Side-chain substitutions in a minibinder against a Bradyrhizobium nucleotidyltransferase

The starting design is a 74-residue minibinder that lays two short strands against a strand of its target, a DUF6036 family nucleotidyltransferase from Bradyrhizobium, and rests its three helices on the neighboring surface. All structures and outcomes here are computed, so they are presumably reasonable estimates, but none is a measurement.

Target sequence, possibly one domain of the protein: MKVQTEVDKRIVFGVAPAPEDLVVSKLARLDDRDRQFVEAIHDVRPLDIELVEQRIRETDLEPAIAERAIAYIRSLAPR

Starting binder: MKLEDLAKNAMFIVVDENGKILEVPGLGASEEEKKIIIKLYKKHPERFKPFPADKKIIKDFKKFKKIFKEIYLN

Here is the predicted structure of the unmutated complex.
């Protein structure tokens, strides 16, 4: 019988999505709290709006949901 | 929205050295939101920024809040 116990010195680490990818998950539902989350990040560290649009299109969302998300994120652009 | 509320709505993935997903903490995130992020990680892991973590970071909201601020609000 082999017992291989490194005794739980397993290396773990976190991985965090890019801001433009993280917000896509919020745009799928897009309730008041989701909008506040996205806008709070955007106000401090501006999102790349065109990149977010691209990331929305890459996410397999229903067309109506994707259109709503794109319209919302475009409303955050300066012009 | 205050920093505490923002951090509760964030999502990170905790992985082992082989990239196997161990946990997806997200105190205020829905299961649907978690599924989107997990699918993204499996398809585009290069879009994720690694950060040091240990088993206690998931249970220590102060550390979680600090990491969120460093990654998203800095």
């Amino acid at each position: 019988m082999k017992v291989q116990t490194e005794v739980d010195k397993r290396i773990v680490f976190g991985v965090a999505p890019a801001p433009e990818d993280l917000v896509v998950s919020k745009l799928a539902r897009l309730d008041d709290r989701d909008r506040q989350f996205v806008e709070a990040i955007h106000d401090v560290r501006p999102l790349d709006i065109e990149l977010v649009e691209q990331r929305i299109r890459e996410t397999d969302l229903e067309p109506a949901i994707a259109e709503r998300a794109i319209a919302y994120i475009r409303s955050l652009a300066p012009r | 929205m205050k920093l505490e509320d923002l951090a509760k709505n964030a999502m990170f993935i905790v992985v082992d050295e082989n990239g196997k997903i161990l946990e997806v903490p997200g105190l205020g995130a829905s299961e649907e939101e978690k599924k989107i992020i997990i699918k993204l990680y499996k398809k585009h892991p290069e879009r994720f920024k690694p950060f040091p973590a240990d088993k206690k970071i998931i249970k220590d909201f102060k550390k979680f809040k600090k990491i969120f601020k460093e990654i998203y609000l800095n």

Binder residues I13, V15, K49 and F51 form backbone hydrogen bonds with the target strand running from F13 to A16. Binder M1, L6 and F68 gather around target F37, while binder Y72 lies against target P19 and L22. Salt bridges join binder E33 to target K26, and binder R47 to target D21 and E58. Every substitution below is made in the binder.

With I13L-style notation written out as old residue, position and new residue, the first design carries I13->L, G19->D, K49->I and D54->N, and it is predicted to grip the target better. Strand positions 13 and 49 keep their backbone bonds to target V15 and A16, and loop positions 19 and 54 remain largely out of contact. The contacts do not explain the gain. All four substitutions are carried forward as the running best.

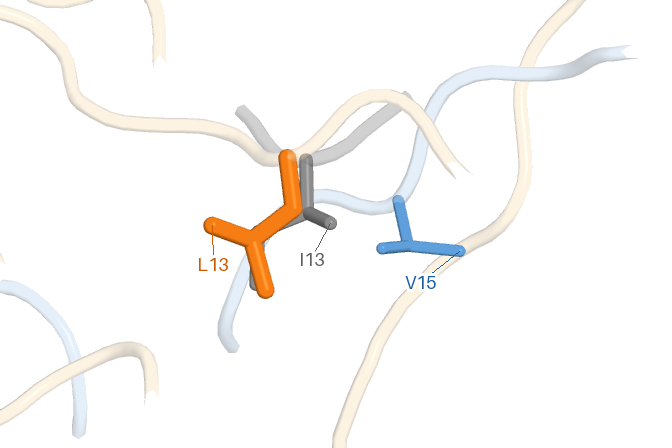
I13->L beside target V15, with the old side chain gray, the new one orange and the target's residues blue. Here and below, any dashes link polar atoms that lie close in one sampled model; the text counts only contacts that most of the models share.

When E17->Q, E33->Y, F68->H and I71->M are modeled, the complex is strongly destabilized. In the second helix, tyrosine gives up the salt bridge to target K26, and in the third, histidine loses the packing on target F37. Binder Q17 keeps its bonds to target I11, and binder M71 settles against target A16. The lost charge pair and aromatic contact are the likelier causes, and the running best stands.

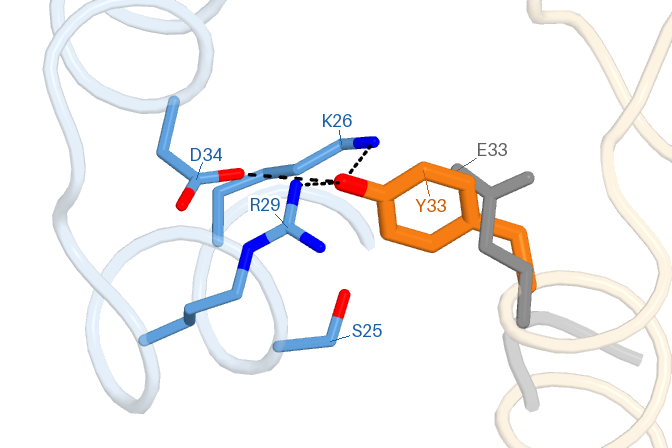
E33->Y near target S25, K26, R29 and D34, with the old binder laid onto the new pose.

For M11->V, L27->I and N74->Q, the predicted effect on binding is favorable. All three lie in loops. The shorter valine only grazes target L22, where methionine was packed, position 27 has no steady partner, and position 74 still just reaches target R45. No new interaction accounts for the improvement, but this design becomes the running best.

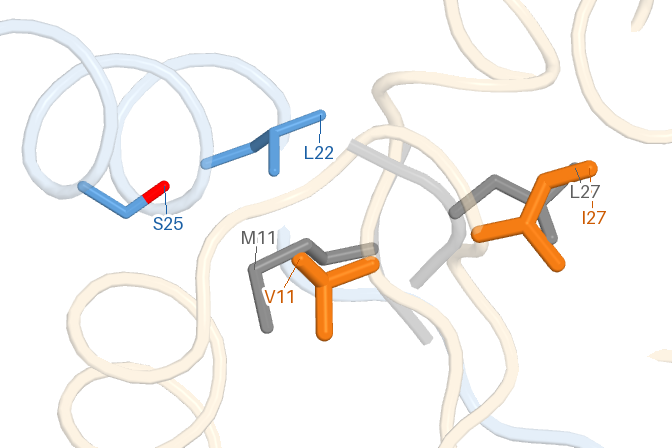
M11->V and L27->I, shown with target L22 and S25.

The net prediction for F12->L, E33->L and Y41->E is poorer binding. Binder L12 still meets target A16, but glutamate at 41 scarcely reaches target V15, a nonpolar partner of the old ring. Leucine at 33 cannot pair with the charge of target K26, which again suggests that this salt bridge matters. The design is set aside.

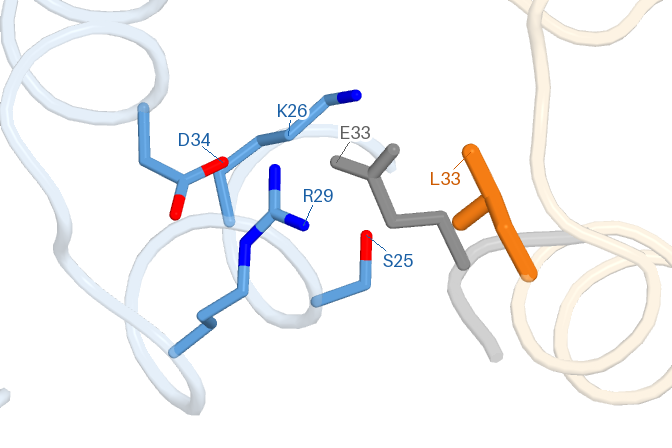
E33->L near target S25, K26, R29 and D34.

Predicted affinity for the variant with L13->K, R47->E, I49->T and L73->F goes down sharply. Both strand positions keep their backbone bonds, although lysine now brings a charge beside the nonpolar target V15. Reversing the charge at loop position 47 removes the salt bridges to target D21 and E58, and phenylalanine at 73 keeps target V44 but loses target I41. Any of these could contribute, and none is retained.

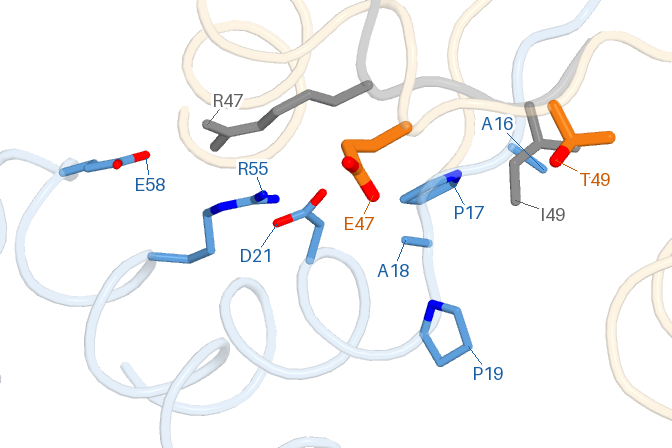
R47->E and I49->T with target A16 through P19, D21, R55 and E58.

Modeling M1->L, V15->L and L73->M places the design about level with the running best. Leucine at the binder's N terminus keeps target Q36 but releases target R33 and F37. Binder L15 preserves the backbone bond to target F13, and binder M73 still covers target I41 and V44. These exchanges among nonpolar side chains appear tolerated, but they are not carried forward.

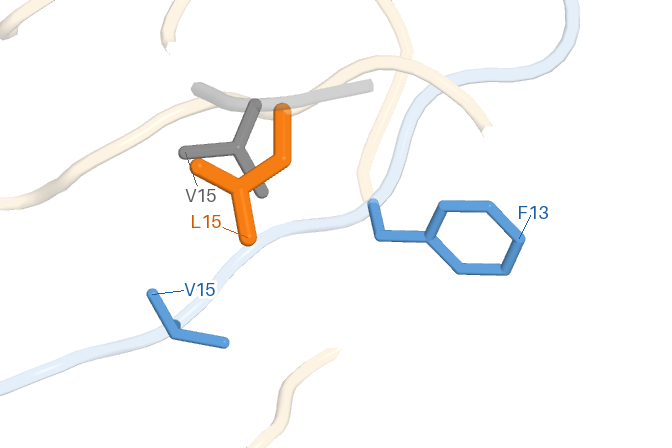
V15->L in the binder, beside target F13 and V15.

With A53->K, Y72->F and Q74->E, the binder is expected to grip the target far less well. Position 53 still touches target F13, and position 74 loses only a faint contact with target R45. Phenylalanine at 72 stays against target P19 and L22 but lacks the hydroxyl that bonded to the backbone of target P17. That bond is a plausible cause, though the two new charges may share the blame. The running best is unchanged.

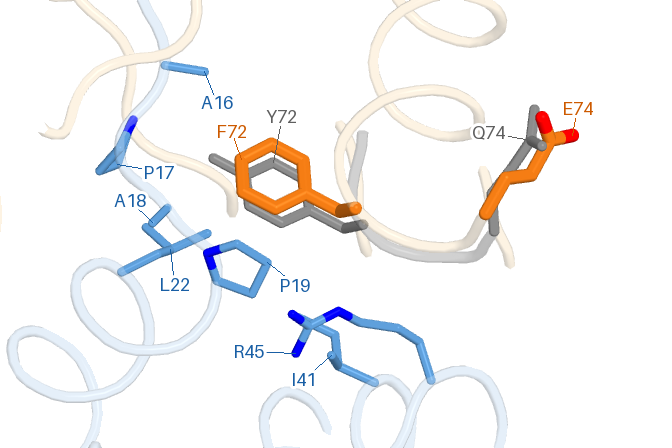
Y72->F and Q74->E with target A16 through P19, L22, I41 and R45.

When F12->M, Y41->A and R47->E are modeled, the stability of the complex is essentially unaffected. Methionine keeps the contact with target A16, while alanine is too short to reach target V15. Binder E47 sits near the like charge of target D21, but this time it pairs with target R55, which may compensate. The earlier large loss therefore cannot simply be assigned to R47->E. The running best stays.

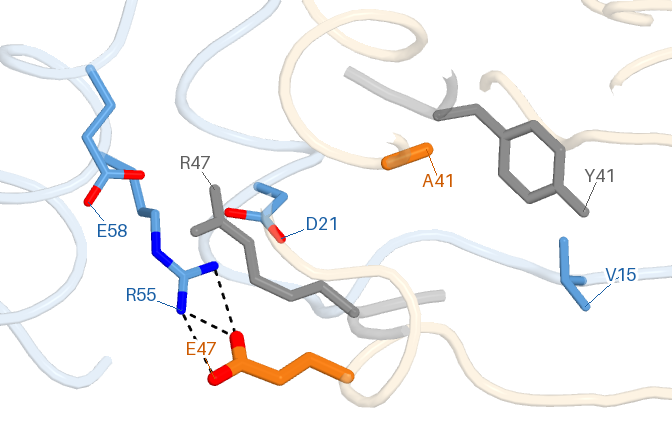
R47->E and Y41->A with target V15, D21, R55 and E58.

The computed effect of P50->L and Y72->E is strongly unfavorable for binding. Leucine in the second strand gains a contact with target F13. Glutamate at 72, however, loses both the hydrogen bond to target P17 and the packing on target P19, L22 and I41. A carboxylate is probably a poor match for this nonpolar patch, and the pair is dropped.

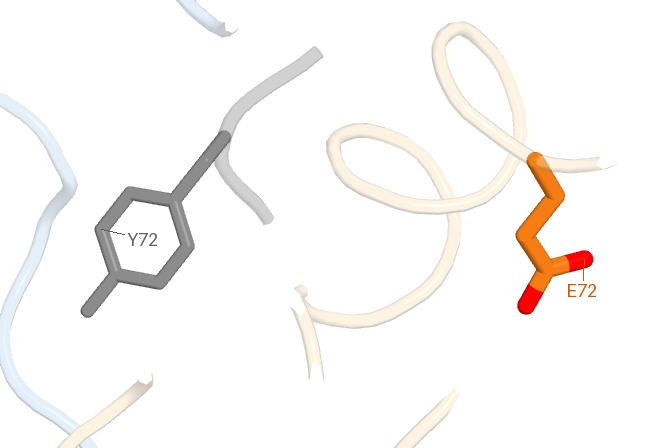
Y72->E, with the old binder laid onto the new pose and no target residue close enough to draw.

For I36->W and F48->L, the prediction comes down to much poorer binding. Leucine touches the same target residues as phenylalanine did, V15 through P17. Tryptophan in the second helix extends beyond target S25 to P17, D21 and L22, while the neighboring binder I37 loses target S25. The bulky ring may disturb the seating of the helix, or the smaller leucine may fill its site less well. Neither is kept.

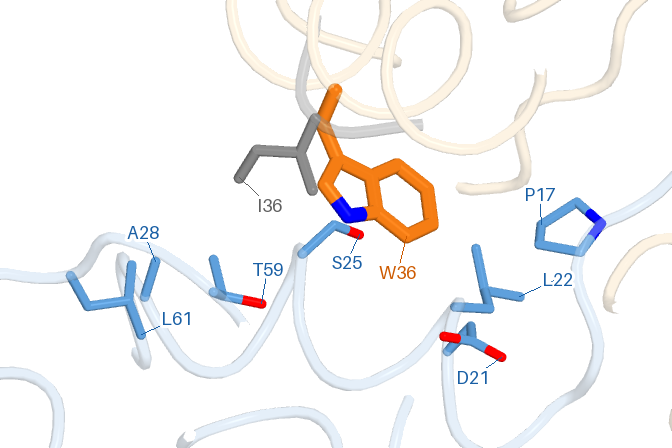
I36->W among target P17, D21, L22, S25, A28, T59 and L61.

Predicted affinity for the P45->K and A53->M variant goes up. Loop position 45 has no steady target contact before or after. At loop position 53, alanine reached only target F13, whereas the long, flexible methionine lies along target V12, F13 and G14. This wider coverage is a plausible source of the gain, although it is not tested alone. Both substitutions enter the running best.

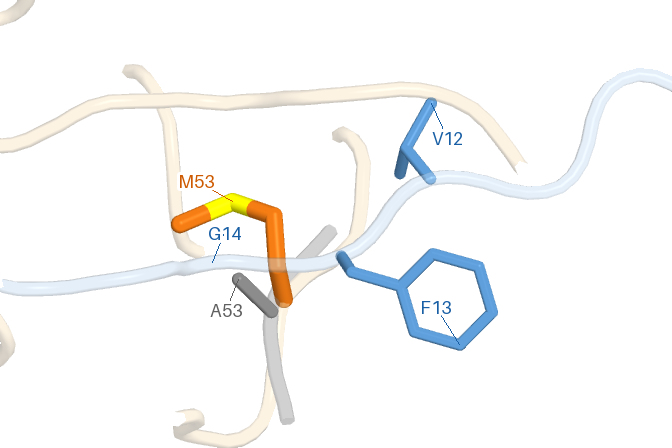
A53->M beside target V12, F13 and G14.

The calculation places V14->L, V15->Y, R47->W and M53->Y far below the running best. In the first strand, binder L14 loosens the contact with target V12, while binder Y15 keeps the partners that valine had. Tryptophan trades the salt bridges that arginine now makes with target E20 and D21 for packing, and tyrosine at 53 loses target G14. Added bulk and lost charge pairing may both count, and the design is discarded.

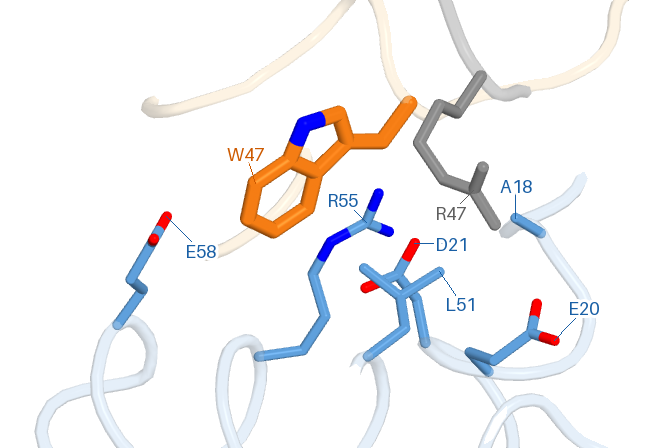
R47->W near target A18, E20, D21, L51, R55 and E58.

With N9->W, F12->L and E17->L, the binder is predicted to hold the target less tightly. Tryptophan in the first helix spreads over target R33, Q36 and F37, the same residues that binder M1 loses, so it seems to displace an existing contact. The two leucines rest on target A16 and I11, and their share of the loss is unclear. The running best remains.

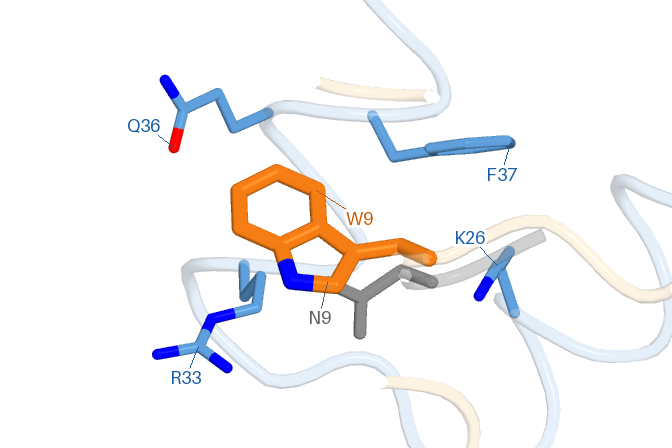
N9->W with target K26, R33, Q36 and F37.

When N9->S, H44->N and M53->Y are modeled, the complex is destabilized. Serine preserves the contacts with target K26 and F37. At loop position 44, the shorter asparagine loses the hydrogen bonds that histidine made to target R55 and E58, and tyrosine at 53 again misses target G14. Either loss could explain the result, and nothing is carried forward.

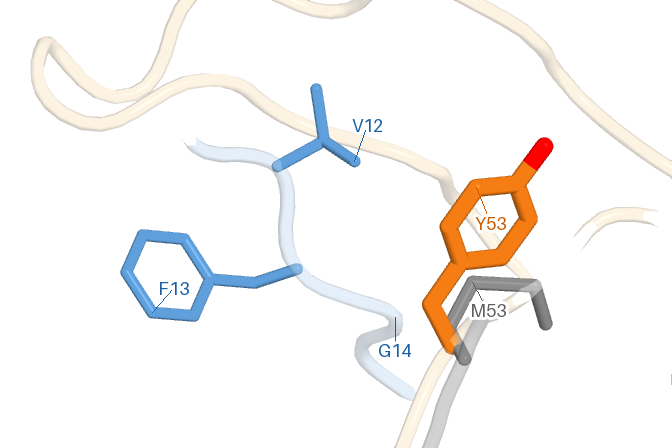
M53->Y beside target V12, F13 and G14.

For F68->Y and I71->S, both in the third helix, the expected effect on binding is highly unfavorable. The ring at 68 leaves target F37 for target P17, P19 and L22, the patch that binder Y72 occupies in the running best. Position 71 loses its hydrogen bond to target R45. So large a move suggests that the helix is reseated, and the design is set aside.

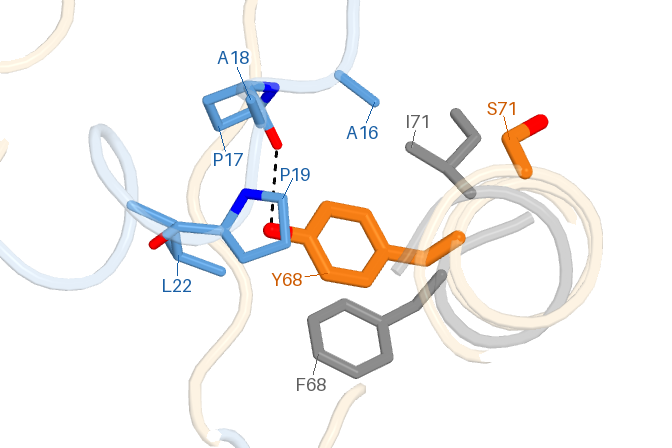
F68->Y and I71->S with target A16 through P19 and L22, with the old binder laid onto the new pose.

The overall prediction for I36->T, R47->M, F51->S and L73->W is weaker binding. Threonine keeps target V24 and S25, and tryptophan shifts position 73 from target I41 to A40 and V44. Uncharged methionine forfeits the salt bridges to target E20 and D21. Serine keeps the strand bond to target G14 but loses the ring's packing on target G14 and A16, so backbone pairing alone may be insufficient. The running best holds.

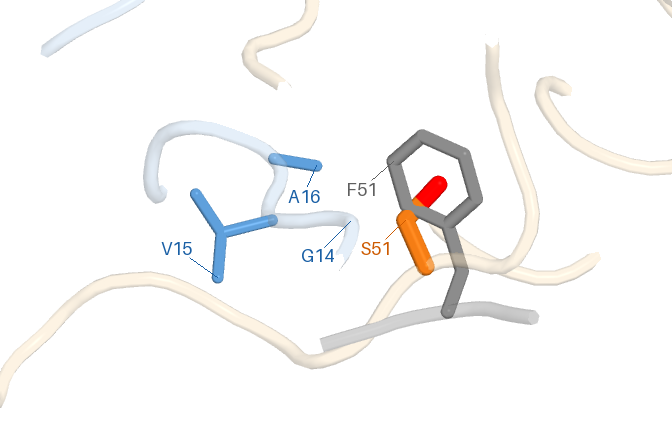
F51->S beside target G14, V15 and A16.

Predicted affinity for the L6->A and L40->K variant falls steeply. Alanine in the first helix still touches target F37 but no longer reaches target A40. Lysine in the second gains a salt bridge to target D21 and a hydrogen bond to target T59, yet nearby binder K43 and H44 lose bonds to target E58 and R55. The new polar contacts apparently do not repay these losses, and neither substitution is kept.

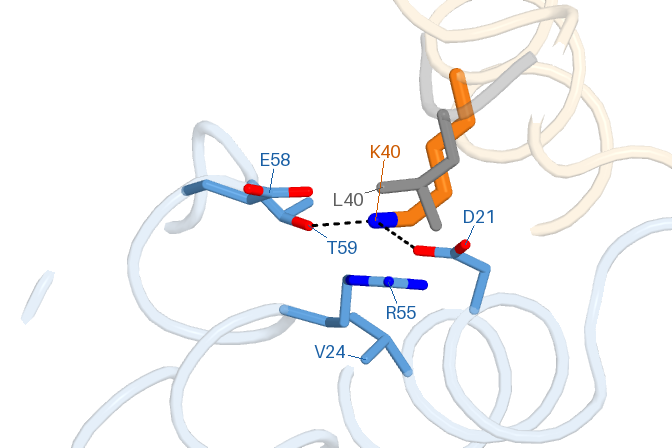
L40->K among target D21, V24, R55, E58 and T59.

The best design overall carries M11->V, I13->L, G19->D, L27->I, P45->K, K49->I, A53->M, D54->N and N74->Q. It is predicted to bind far better than the starting design, and its interface is modeled with confidence.

Final binder: MKLEDLAKNAVFLVVDENDKILEVPGIGASEEEKKIIIKLYKKHKERFIPFPMNKKIIKDFKKFKKIFKEIYLQ

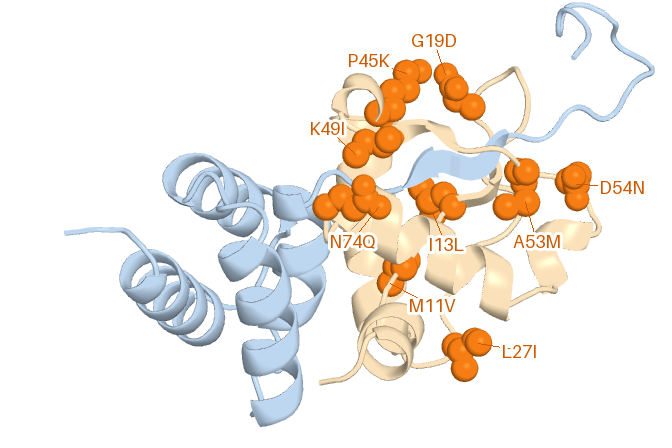
The final complex, with the target pale blue, the binder pale orange and the side chains that differ from the start as orange spheres.

Because every design changes several residues, preferences at single positions remain inferences. The predictions favor a binder that pairs its backbone with target F13 through A16 at positions 13, 15, 49 and 51, and covers that strand with nonpolar side chains such as F48, F51 and M53. They favor binder L6 and F68 against target F37, and a tyrosine at 72 that offers its ring to target P19 and L22 and its hydroxyl to target P17. Among the binder's polar positions, they favor glutamate at 33 facing target K26, histidine at 44 beside target R55 and E58, and a charged residue at 47 that finds a partner, as arginine does in target E20 and D21.

The predictions disfavor designs that remove the ring or hydroxyl at binder position 72, add polarity at 68, or lose the charge at 33. They also disfavor those with tryptophan at 9 or 36 or lysine at 40, where new contacts come with the loss of neighboring ones.